A surface made largely of loops poses an awkward chemical problem, because a binder must cover its exposed nonpolar side chains while accommodating the backbone groups and charges between them. The site studied here, on excinuclease ABC subunit A from Ideonella, combined a proline-rich stretch with a short glycine-leucine-serine loop and nearby acidic and basic residues. All structures and effects were computed, and none was measured experimentally.

The target had the sequence: MKSTKHSLIAVALMALSVAAAAKNVPTYVPWDSVVSDLKQEGTLQGIELRFGSASAQGLTIKSSTTLQHKEIPFPEPTRQAPSDEALCQKALKQVLIRAVEQARREGANAVVGVVSQVAQHRLDSPANAQCRSGLSGAVAGVSIQFAVLP

The starting design, a helical minibinder of 81 residues, was: MSEEVKKFKKLLEKIEKELKKEVKKRQKNPEKKKIIFALIGAAVKYILNKAIKRPELVPEEVEEVKEDLEEFVEELLEKYP

Predicted structure:
């Protein structure tokens, strides 16, 4: 086991370098900004969101899934082009709307352990989400768990 | 503009032409067709501007860009029945 640690570190560094040169790039948005939008719209009524894998610890999990949404930035011809952050915000909003809708269908009152996950790109952060941004959109993706809080 | 971005621009023009041809088949109202054409043009312009700023994305995203534009046009056809 100890001899493989050096090999795993070297592989991870090479993989990181390749990912940094890959076709899409990371975009980061605070979870709080997305949640604020959803609260203002009344979308979260009866459903609690908890971010980061640690937020699922000690809870009874009904089910888990992944959700993904690509926001395509093609608005009115005369409007300024949206930033990658604006697209990421909209994509995350749509993903969390779907998460909340599924929680209700399953009889859950919480979506917990929310982490960003798009293909192999994962961010486990209680504060920030990651999208993947390309030429024609931003992809938001999450790994989520459904729970009934006491 | 790099040679890869110039080739990408020509490809986008071809895709735009093909999408507008599909719109002509499926939308008969001239006012709605005009709106859809303008929105397709704006989308192509957006993608090209981003490719000029981020040319390293071009080699890997050609097929995904085509799929995104096709999805957008399908959404437009649904929005303007």
């Amino acid at each position: 086991m100890k001899s493989t640690k050096h090999s795993l570190i070297a592989v991870a560094l090479m993989a990181l370098s390749v990912a940094a040169a890959a076709k899409n790039v990371p975009t980061y948005v605070p979870w709080d900004s997305v949640v604020s939008d959803l609260k203002q719209e009344g979308t979260l009524q009866g459903i609690e969101l908890r971010f980061g894998s640690a937020s699922a610890q000690g809870l009874t999990i009904k089910s888990s899934t992944t959700l993904q949404h690509k926001e395509i930035p093609f608005p009115e011809p005369t409007r300024q082009a949206p930033s990658d952050e604006a697209l990421c915000q909209k994509a995350l909003k749509q993903v969390l709307i779907r998460a909340v809708e599924q929680a209700r269908r399953e009889g859950a009152n919480a979506v917990v352990g929310v982490v960003s996950q798009v293909a192999q790109h994962r961010l486990d952060s209680p504060a920030n989400a990651q999208c993947r941004s390309g030429l024609s959109g931003a992809v938001a993706g999450v790994s989520i768990q459904f729970a009934v809080l006491p | 503009m790099s040679e890869e971005v110039k080739k990408f621009k020509k490809l986008l023009e071809k895709i735009e032409k093909e999408l507008k041809k599909e719109v002509k088949k499926r939308q008969k109202n001239p006012e709605k067709k005009k709106i859809i054409f303008a929105l397709i043009g704006a989308a192509v312009k957006y993608i090209l501007n981003k490719a000029i700023k981020r040319p390293e994305l071009v080699p890997e995203e050609v097929e995904e860009v085509k799929e995104d534009l096709e999805e957008f046009v399908e959404e437009l056809l649904e929005k303007y029945p």

The binder met the target mainly through its second and third helices. Each mutant was built on, and compared with, the best design so far, termed the reference.

The first mutant had lysine in place of Glu31, which made no stable contact from helix 2, and asparagine in place of Arg54, a loop residue resting on target Val25. Incorporating the pair was not predicted to alter affinity, and the starting design remained the reference. Lys31 stayed clear of the target, Asn54 only grazed target Leu135, and binder Leu69 left target Phe74. The lost contacts apparently mattered little.

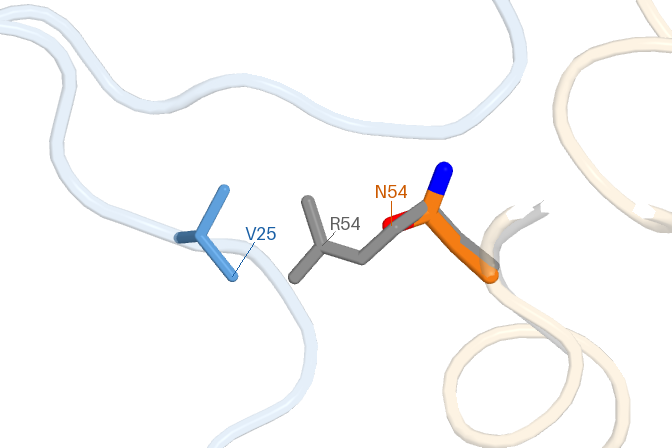
Asparagine (orange) in place of binder Arg54 (gray), with target Val25 (blue). Dashes in these pictures mark polar contacts in a single prediction; the text follows the consensus of the predictions, so the two can differ.

Methionine was tried in place of Ala38, which brushed target Pro77 from helix 2. Carrying it, the binder was expected to bind no differently from the reference, and the mutation was set aside. Despite its length, Met38 found no lasting partner, suggesting that this position lay at the margin of the site.

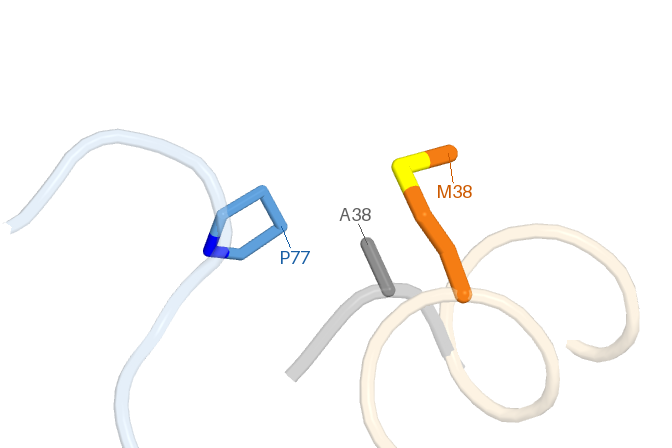
Methionine in place of binder Ala38, with target Pro77.

In helix 3, threonine was put in place of Glu60 and glutamate in place of Asp68. Glu60 had lain against target Lys23, while Asp68 had formed a salt bridge with target Lys70 and a hydrogen bond with target Ser136. Placed in the reference, these mutations shifted predicted binding unfavorably. Glu68 kept the salt bridge but not the hydrogen bond, Thr60 made no stable contact, and the binder moved, detaching its Glu61 from target Gly134 and Leu135. An extra methylene at position 68 may have spoiled the geometry, although the threonine could also have contributed.

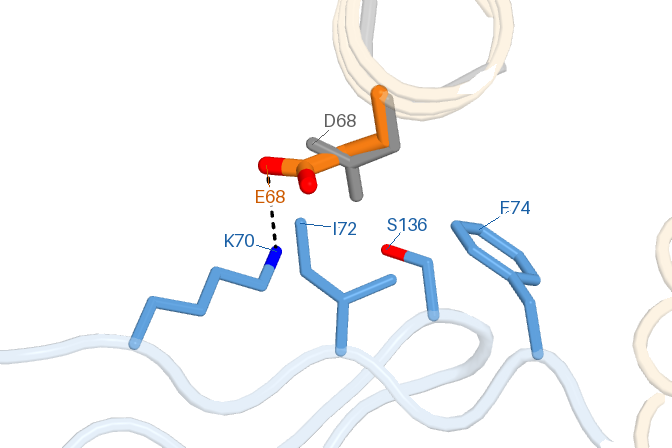
Glutamate in place of binder Asp68, with target Lys70, Ile72, Phe74 and Ser136, and the old binder laid onto the new pose.

Another mutant combined tryptophan in place of Tyr46, which lay against target Pro73 and Ala81, with leucine in place of Asp68, the partner of target Lys70 and Ser136. Against the reference, it lost heavily on predicted binding. No reliable complex emerged, so new contacts could not be assigned. Leucine could supply neither polar interaction of the aspartate, and the larger indole may have crowded the interface at helix 2, but the effects were not separated.

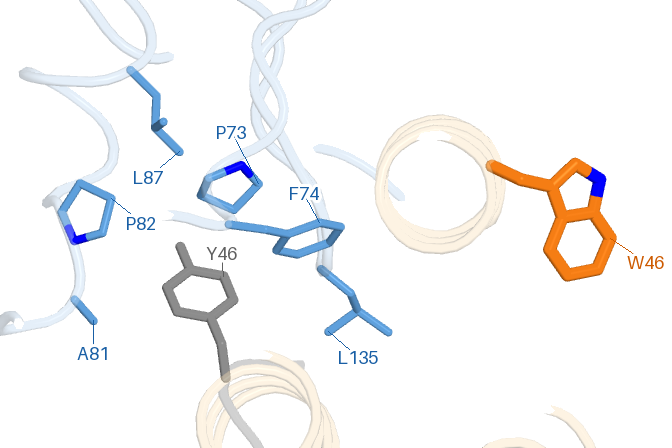
Tryptophan in place of binder Tyr46, laid onto the earlier pose, with target residues including Pro73, Phe74 and Ala81.

In helix 1, arginine was introduced in place of Phe8, which touched target Leu135. Incorporating it was expected to leave affinity about the same, and it was not kept. Arg8 did not engage the target; binder Leu57 gained target Asn24, and binder Glu61 lost target Gly134. The aromatic ring therefore seemed a dispensable part of the packing around that leucine.

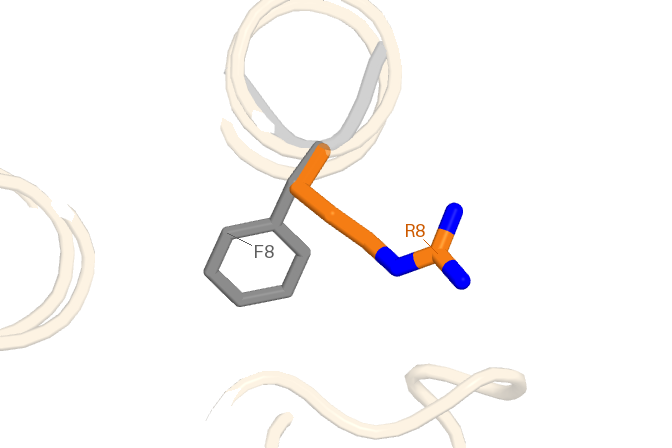
Arginine in place of binder Phe8, with the old binder laid onto the new pose and no target residue near enough to draw.

Leucine was tested in place of Glu61, a helix 3 residue that lay against target Gly134 and Leu135 and hydrogen-bonded to the backbone of the latter. Carrying this mutation, the design was predicted to be a far weaker binder than the reference, and it could not be positioned on the target with confidence. A leucine side chain cannot accept a hydrogen bond, so the likeliest explanation was that the loop backbone had lost an important polar partner.

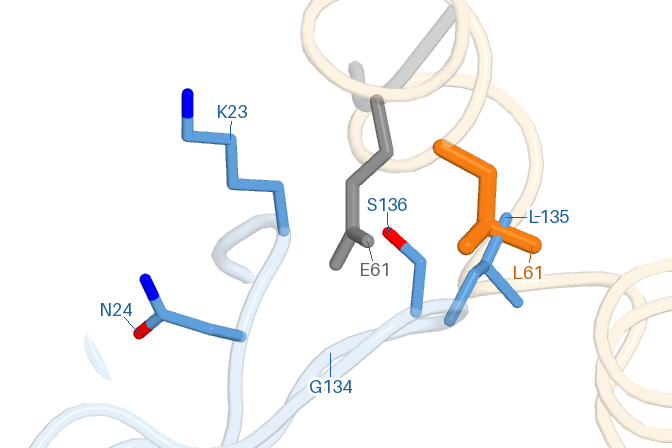
Leucine in place of binder Glu61, laid onto the earlier pose, with target Lys23, Asn24, Gly134, Leu135 and Ser136.

Near the start of helix 3, proline was put in place of Val58, which had only glancing contact with target Leu135. In the reference, it shifted modelled binding unfavorably. Pro58 reached target Ala22, but the binder settled differently, and its Leu57 and Glu61 both parted from target Gly134. Proline restricts the backbone and lacks an amide hydrogen, which may have changed how the helix approached the loop.

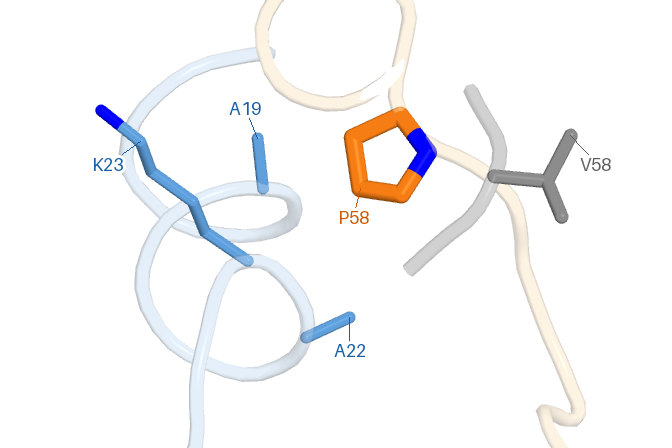
Proline in place of binder Val58, with target Ala19, Ala22 and Lys23, and the old binder laid onto the new pose.

The next mutant had leucine in place of Ala51 in helix 2 and alanine in place of Val65 in helix 3. Ala51 had scarcely reached target Leu135, whereas Val65 had packed against it. Set against the reference, the pair lost on computed binding. Leu51 now met that leucine, but Ala65 merely skimmed target Ser136, and binder Glu61 left target Gly134. Bulk added on one helix perhaps failed to replace bulk removed from the other.

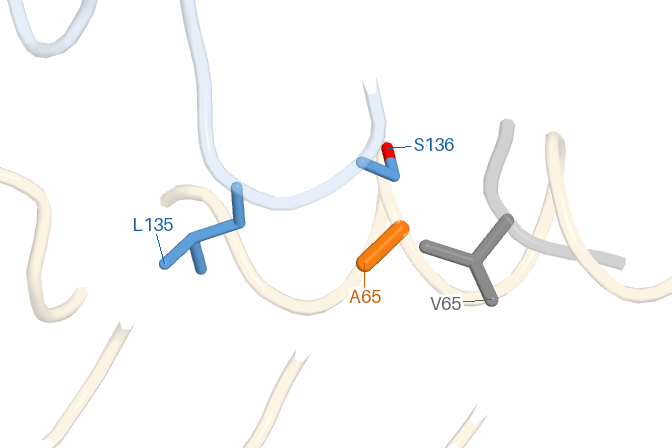
Alanine in place of binder Val65, with target Leu135 and Ser136.

Glutamate in place of Lys50 was paired with phenylalanine in place of Arg54, the neighbor of target Val25. From helix 2, Lys50 had engaged the target through a salt bridge to Asp84, a hydrogen bond to the Gly134 backbone and packing on Leu135. Incorporating both mutations was predicted to reduce affinity greatly, and no trustworthy bound arrangement was obtained. The charge reversal was the more plausible cause, since it would set a carboxylate beside target Asp84 and position 54 had already tolerated asparagine. An effect of the phenylalanine was not excluded.

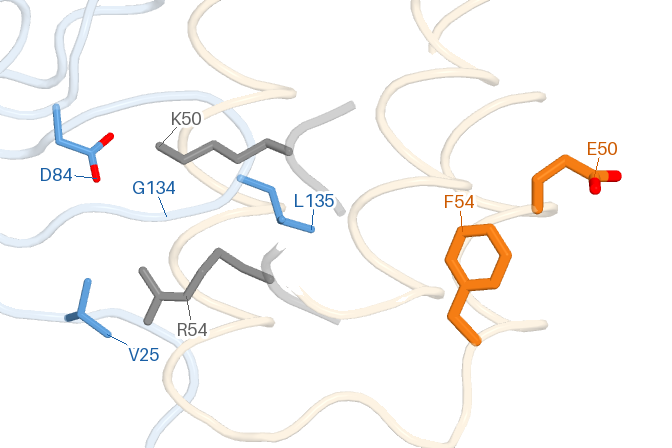
Glutamate and phenylalanine in place of binder Lys50 and Arg54, laid onto the earlier pose, with target Val25, Asp84, Gly134 and Leu135.

Histidine was introduced in place of Leu39, which sat in helix 2 against target Glu76 and Pro77. With it, the design was predicted to be a stronger binder than the reference, and this mutant became the new reference. His39 touched the same residues, so the contacts did not explain the gain. A polar ring may simply have suited the neighborhood of a glutamate better than a hydrocarbon side chain did.

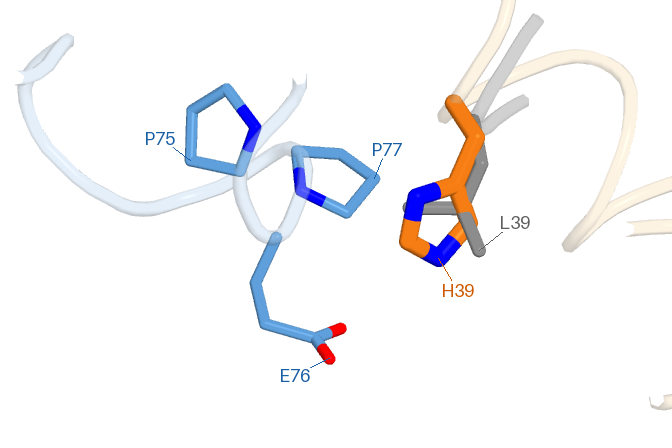
Histidine in place of binder Leu39, with target Pro75, Glu76 and Pro77.

On this background, helix 2 received tyrosine in place of Ala43, which touched target Phe74, and asparagine in place of Lys45, which had no stable partner. Together they shifted predicted binding favorably and were carried forward. Tyr43 spread across target Ile72, Pro73, Pro75 and Ser136 and hydrogen-bonded to the serine's backbone, while Asn45 stayed out of contact. Nearby packing was redistributed: binder Ala42 gained target Pro75 and Glu76, for example, and binder Ile47 lost target Phe74. A phenol bridging the two target loops offered a plausible explanation, though neither mutation was tested alone.

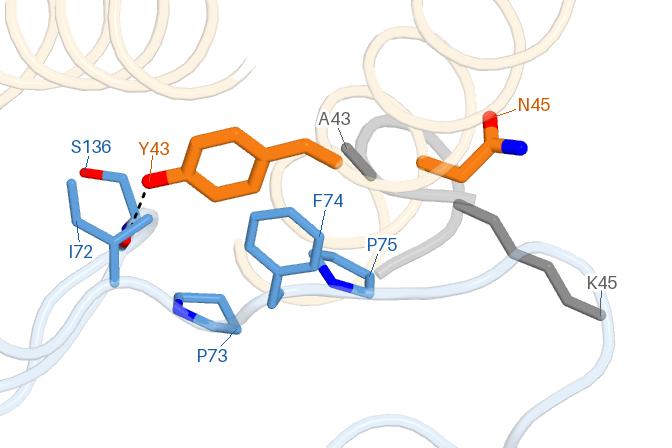
Tyrosine and asparagine in place of binder Ala43 and Lys45, with target Ile72, Pro73, Phe74, Pro75 and Ser136.

Leucine in place of Ile47 was then combined with asparagine in place of Glu71. Ile47 had contacted target Leu135 and Ser136 from helix 2, and Glu71 target Ile72 from helix 3. Against the reference, this mutant was expected to lose on binding by a wide margin. Leu47 kept the same partners, Asn71 disengaged, and binder Tyr46 exchanged target Ser136 for Pro75. Altered branching at position 47 or shorter reach at 71 may have loosened the fit, but these modest changes did not account for so large a loss.

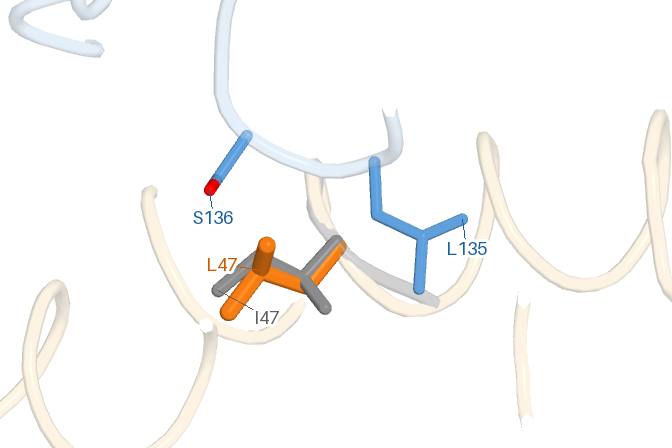
Leucine in place of binder Ile47, with target Leu135 and Ser136, and the old binder laid onto the new pose.

Arginine in place of Ala51 and isoleucine in place of Val58 enlarged two residues that had only skirted target Leu135. Incorporating them was predicted to reduce affinity. Arg51 lay against that leucine, while Ile58 touched target Ala21 and, like binder Glu56, formed a main-chain hydrogen bond with target Ala22. Losses included the contacts of binder Tyr46 with target Ser136 and binder Arg54 with target Val25. The new contacts may not have repaid the cost of placing a bulky, charged residue beside a nonpolar one.

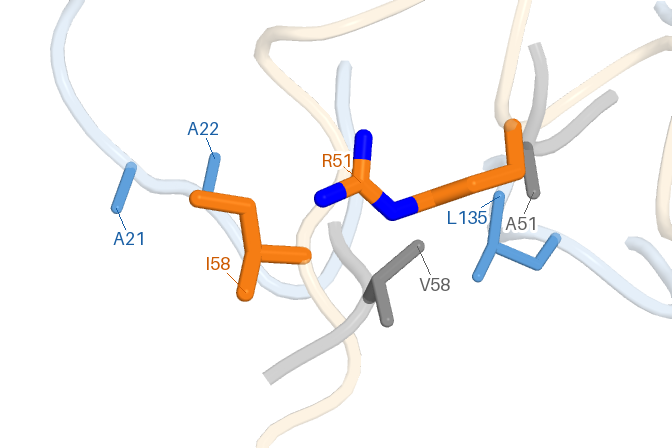
Arginine and isoleucine in place of binder Ala51 and Val58, with target Ala21, Ala22 and Leu135.

Lysine was tried in place of Leu11, a helix 1 residue without persistent target contact. Carrying it, the binder was predicted to be about as strong as the reference, which was retained. Lys11 also stayed off the target. Among several small rearrangements, binder Ala42 left target Glu76 and binder Tyr46 left target Ser136, suggesting that these particular losses did not by themselves explain the weaker predictions for other mutants.

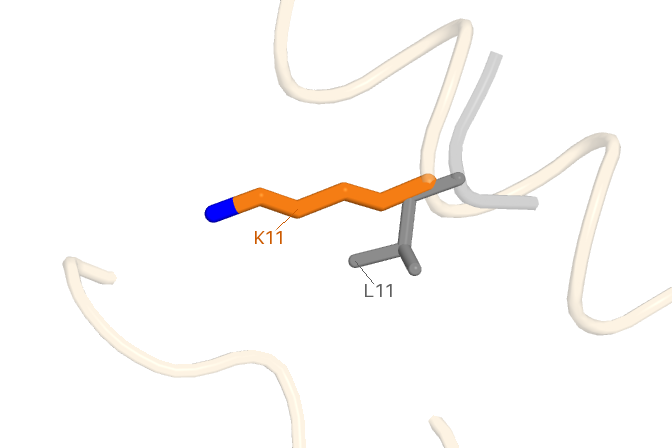
Lysine in place of binder Leu11, with no target residue near enough to draw.

Arginine in place of Tyr46 was tested together with asparagine in place of Glu71. The tyrosine had covered target Pro73, Ala81 and Ser136, and the glutamate target Ile72. When placed in the reference, the mutations moved computed binding in the unfavorable direction. Arg46 kept target Pro73 and Ala81, and added a hydrogen bond to the target Pro82 backbone and a salt bridge with target Asp84, while Asn71 again made no stable contact. Polar groups must shed water to pair, so the new bonds may have returned too little to offset losing the ring or the contact at position 71.

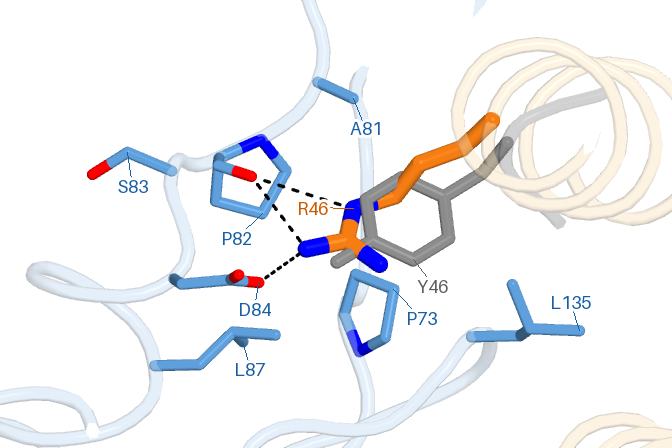
Arginine in place of binder Tyr46, with target residues including Pro73, Ala81, Pro82 and Asp84.

Helix 3 was given isoleucine in place of Leu57 and arginine in place of Glu61. Both original residues had lain against target Gly134 and Leu135, with the glutamate also bonding to the leucine's backbone. Compared with the reference, this pair lost on modelled binding. Ile57 preserved its packing and added target Lys23, but Arg61 left the loop and only brushed target Ala21. As with leucine at position 61, the missing backbone hydrogen bond was the probable cause.

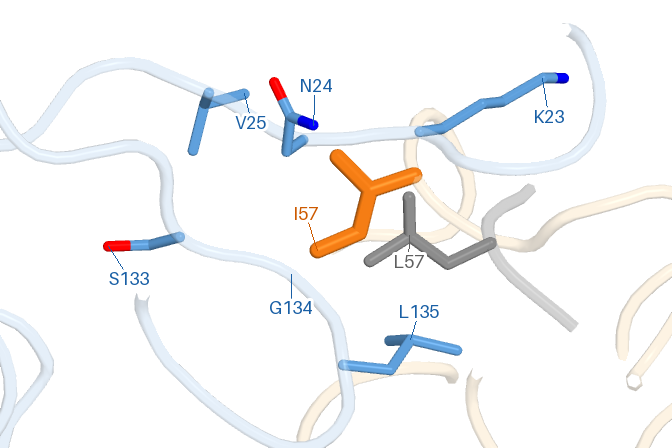
Isoleucine in place of binder Leu57, with target residues including Lys23, Gly134 and Leu135.

In helix 2, valine was put in place of Ala38, at the fringe of target Pro77, and methionine in place of Ala42, which nestled against target Pro75, Glu76 and Pro77. Incorporating them was not expected to change affinity appreciably, and neither was kept. Val38 had no lasting contact, and Met42 lay on target Phe74 instead. One patch of packing seemed to have been traded for another of similar worth.

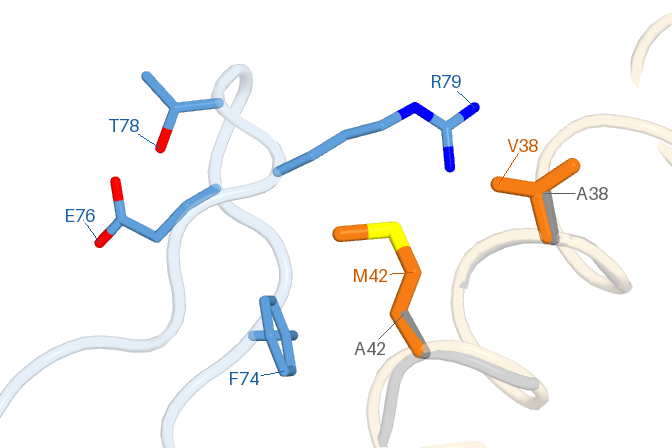
Valine and methionine in place of binder Ala38 and Ala42, with target Phe74, Glu76, Thr78 and Arg79, and the old binder laid onto the new pose.

Leucine in place of Ile40, in helix 2, was combined with methionine in place of Leu69, in helix 3. Neither position touched the target consistently in the reference. Carrying both mutations, the design was expected to be a stronger binder, and it became the reference. The new side chains likewise stayed out of contact, but binder Leu57 gained target Lys23 and binder Asp68 gained target Ile72. The benefit was presumably indirect, perhaps through packing between the helices, and could not be assigned to either mutation.

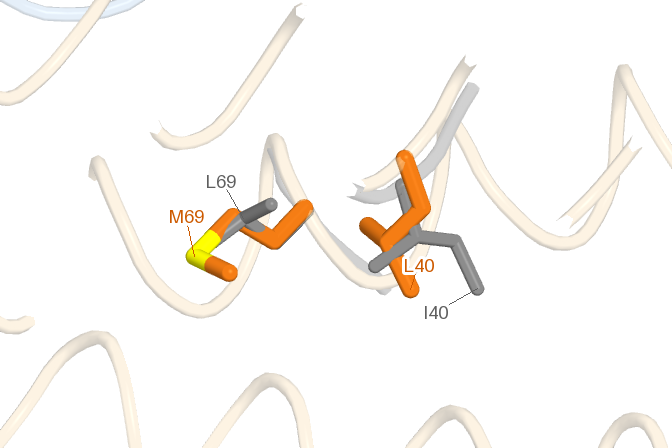
Leucine and methionine in place of binder Ile40 and Leu69, with no target residue near enough to draw.

This mutant was the best design overall. It carried His39, Leu40, Tyr43, Asn45 and Met69, had a confidently modelled interface, and was predicted to bind far better than the starting design.

Its sequence was: MSEEVKKFKKLLEKIEKELKKEVKKRQKNPEKKKIIFAHLGAYVNYILNKAIKRPELVPEEVEEVKEDMEEFVEELLEKYP

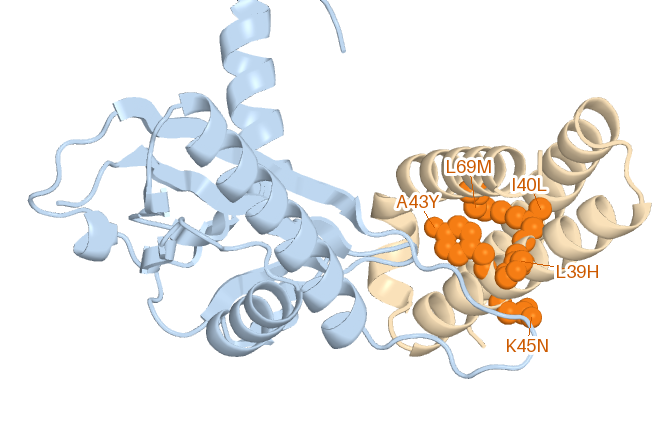
The whole final complex, with the target in pale blue, the binder in pale orange and the side chains that differ from the start as orange spheres.

The predictions favored a binder that held the target loop from Gly134 to Ser136 with well-placed polar groups. Binder Lys50 bonded to the backbone of target Gly134 and paired with target Asp84, binder Glu61 bonded to the backbone of target Leu135, and binder Asp68 joined target Ser136 and Lys70. Around these, the binder's aliphatic Ile47, Leu57 and Val65 enclosed target Leu135. Along the proline-rich stretch, the favored binder residues were rings with polar edges: histidine at 39, which in the final model bonded to the backbone of target Pro75, and tyrosines at 43 and 46. Away from direct contact, leucine at 40 and methionine at 69 were favored as a pair.

Binder positions 8, 11, 31, 38, 42 and 54 each accepted a substitution with little predicted effect. The predictions argued against replacing Glu61 or putting proline at 58, both of which were tested singly. On the less direct evidence of double mutants, they also disfavored reversing the charge at 50, lengthening the side chain or removing the carboxylate at 68, enlarging Ala51, trimming Val65, and replacing Tyr46, Ile47 or Glu71, even where the exchange looked conservative or added contacts.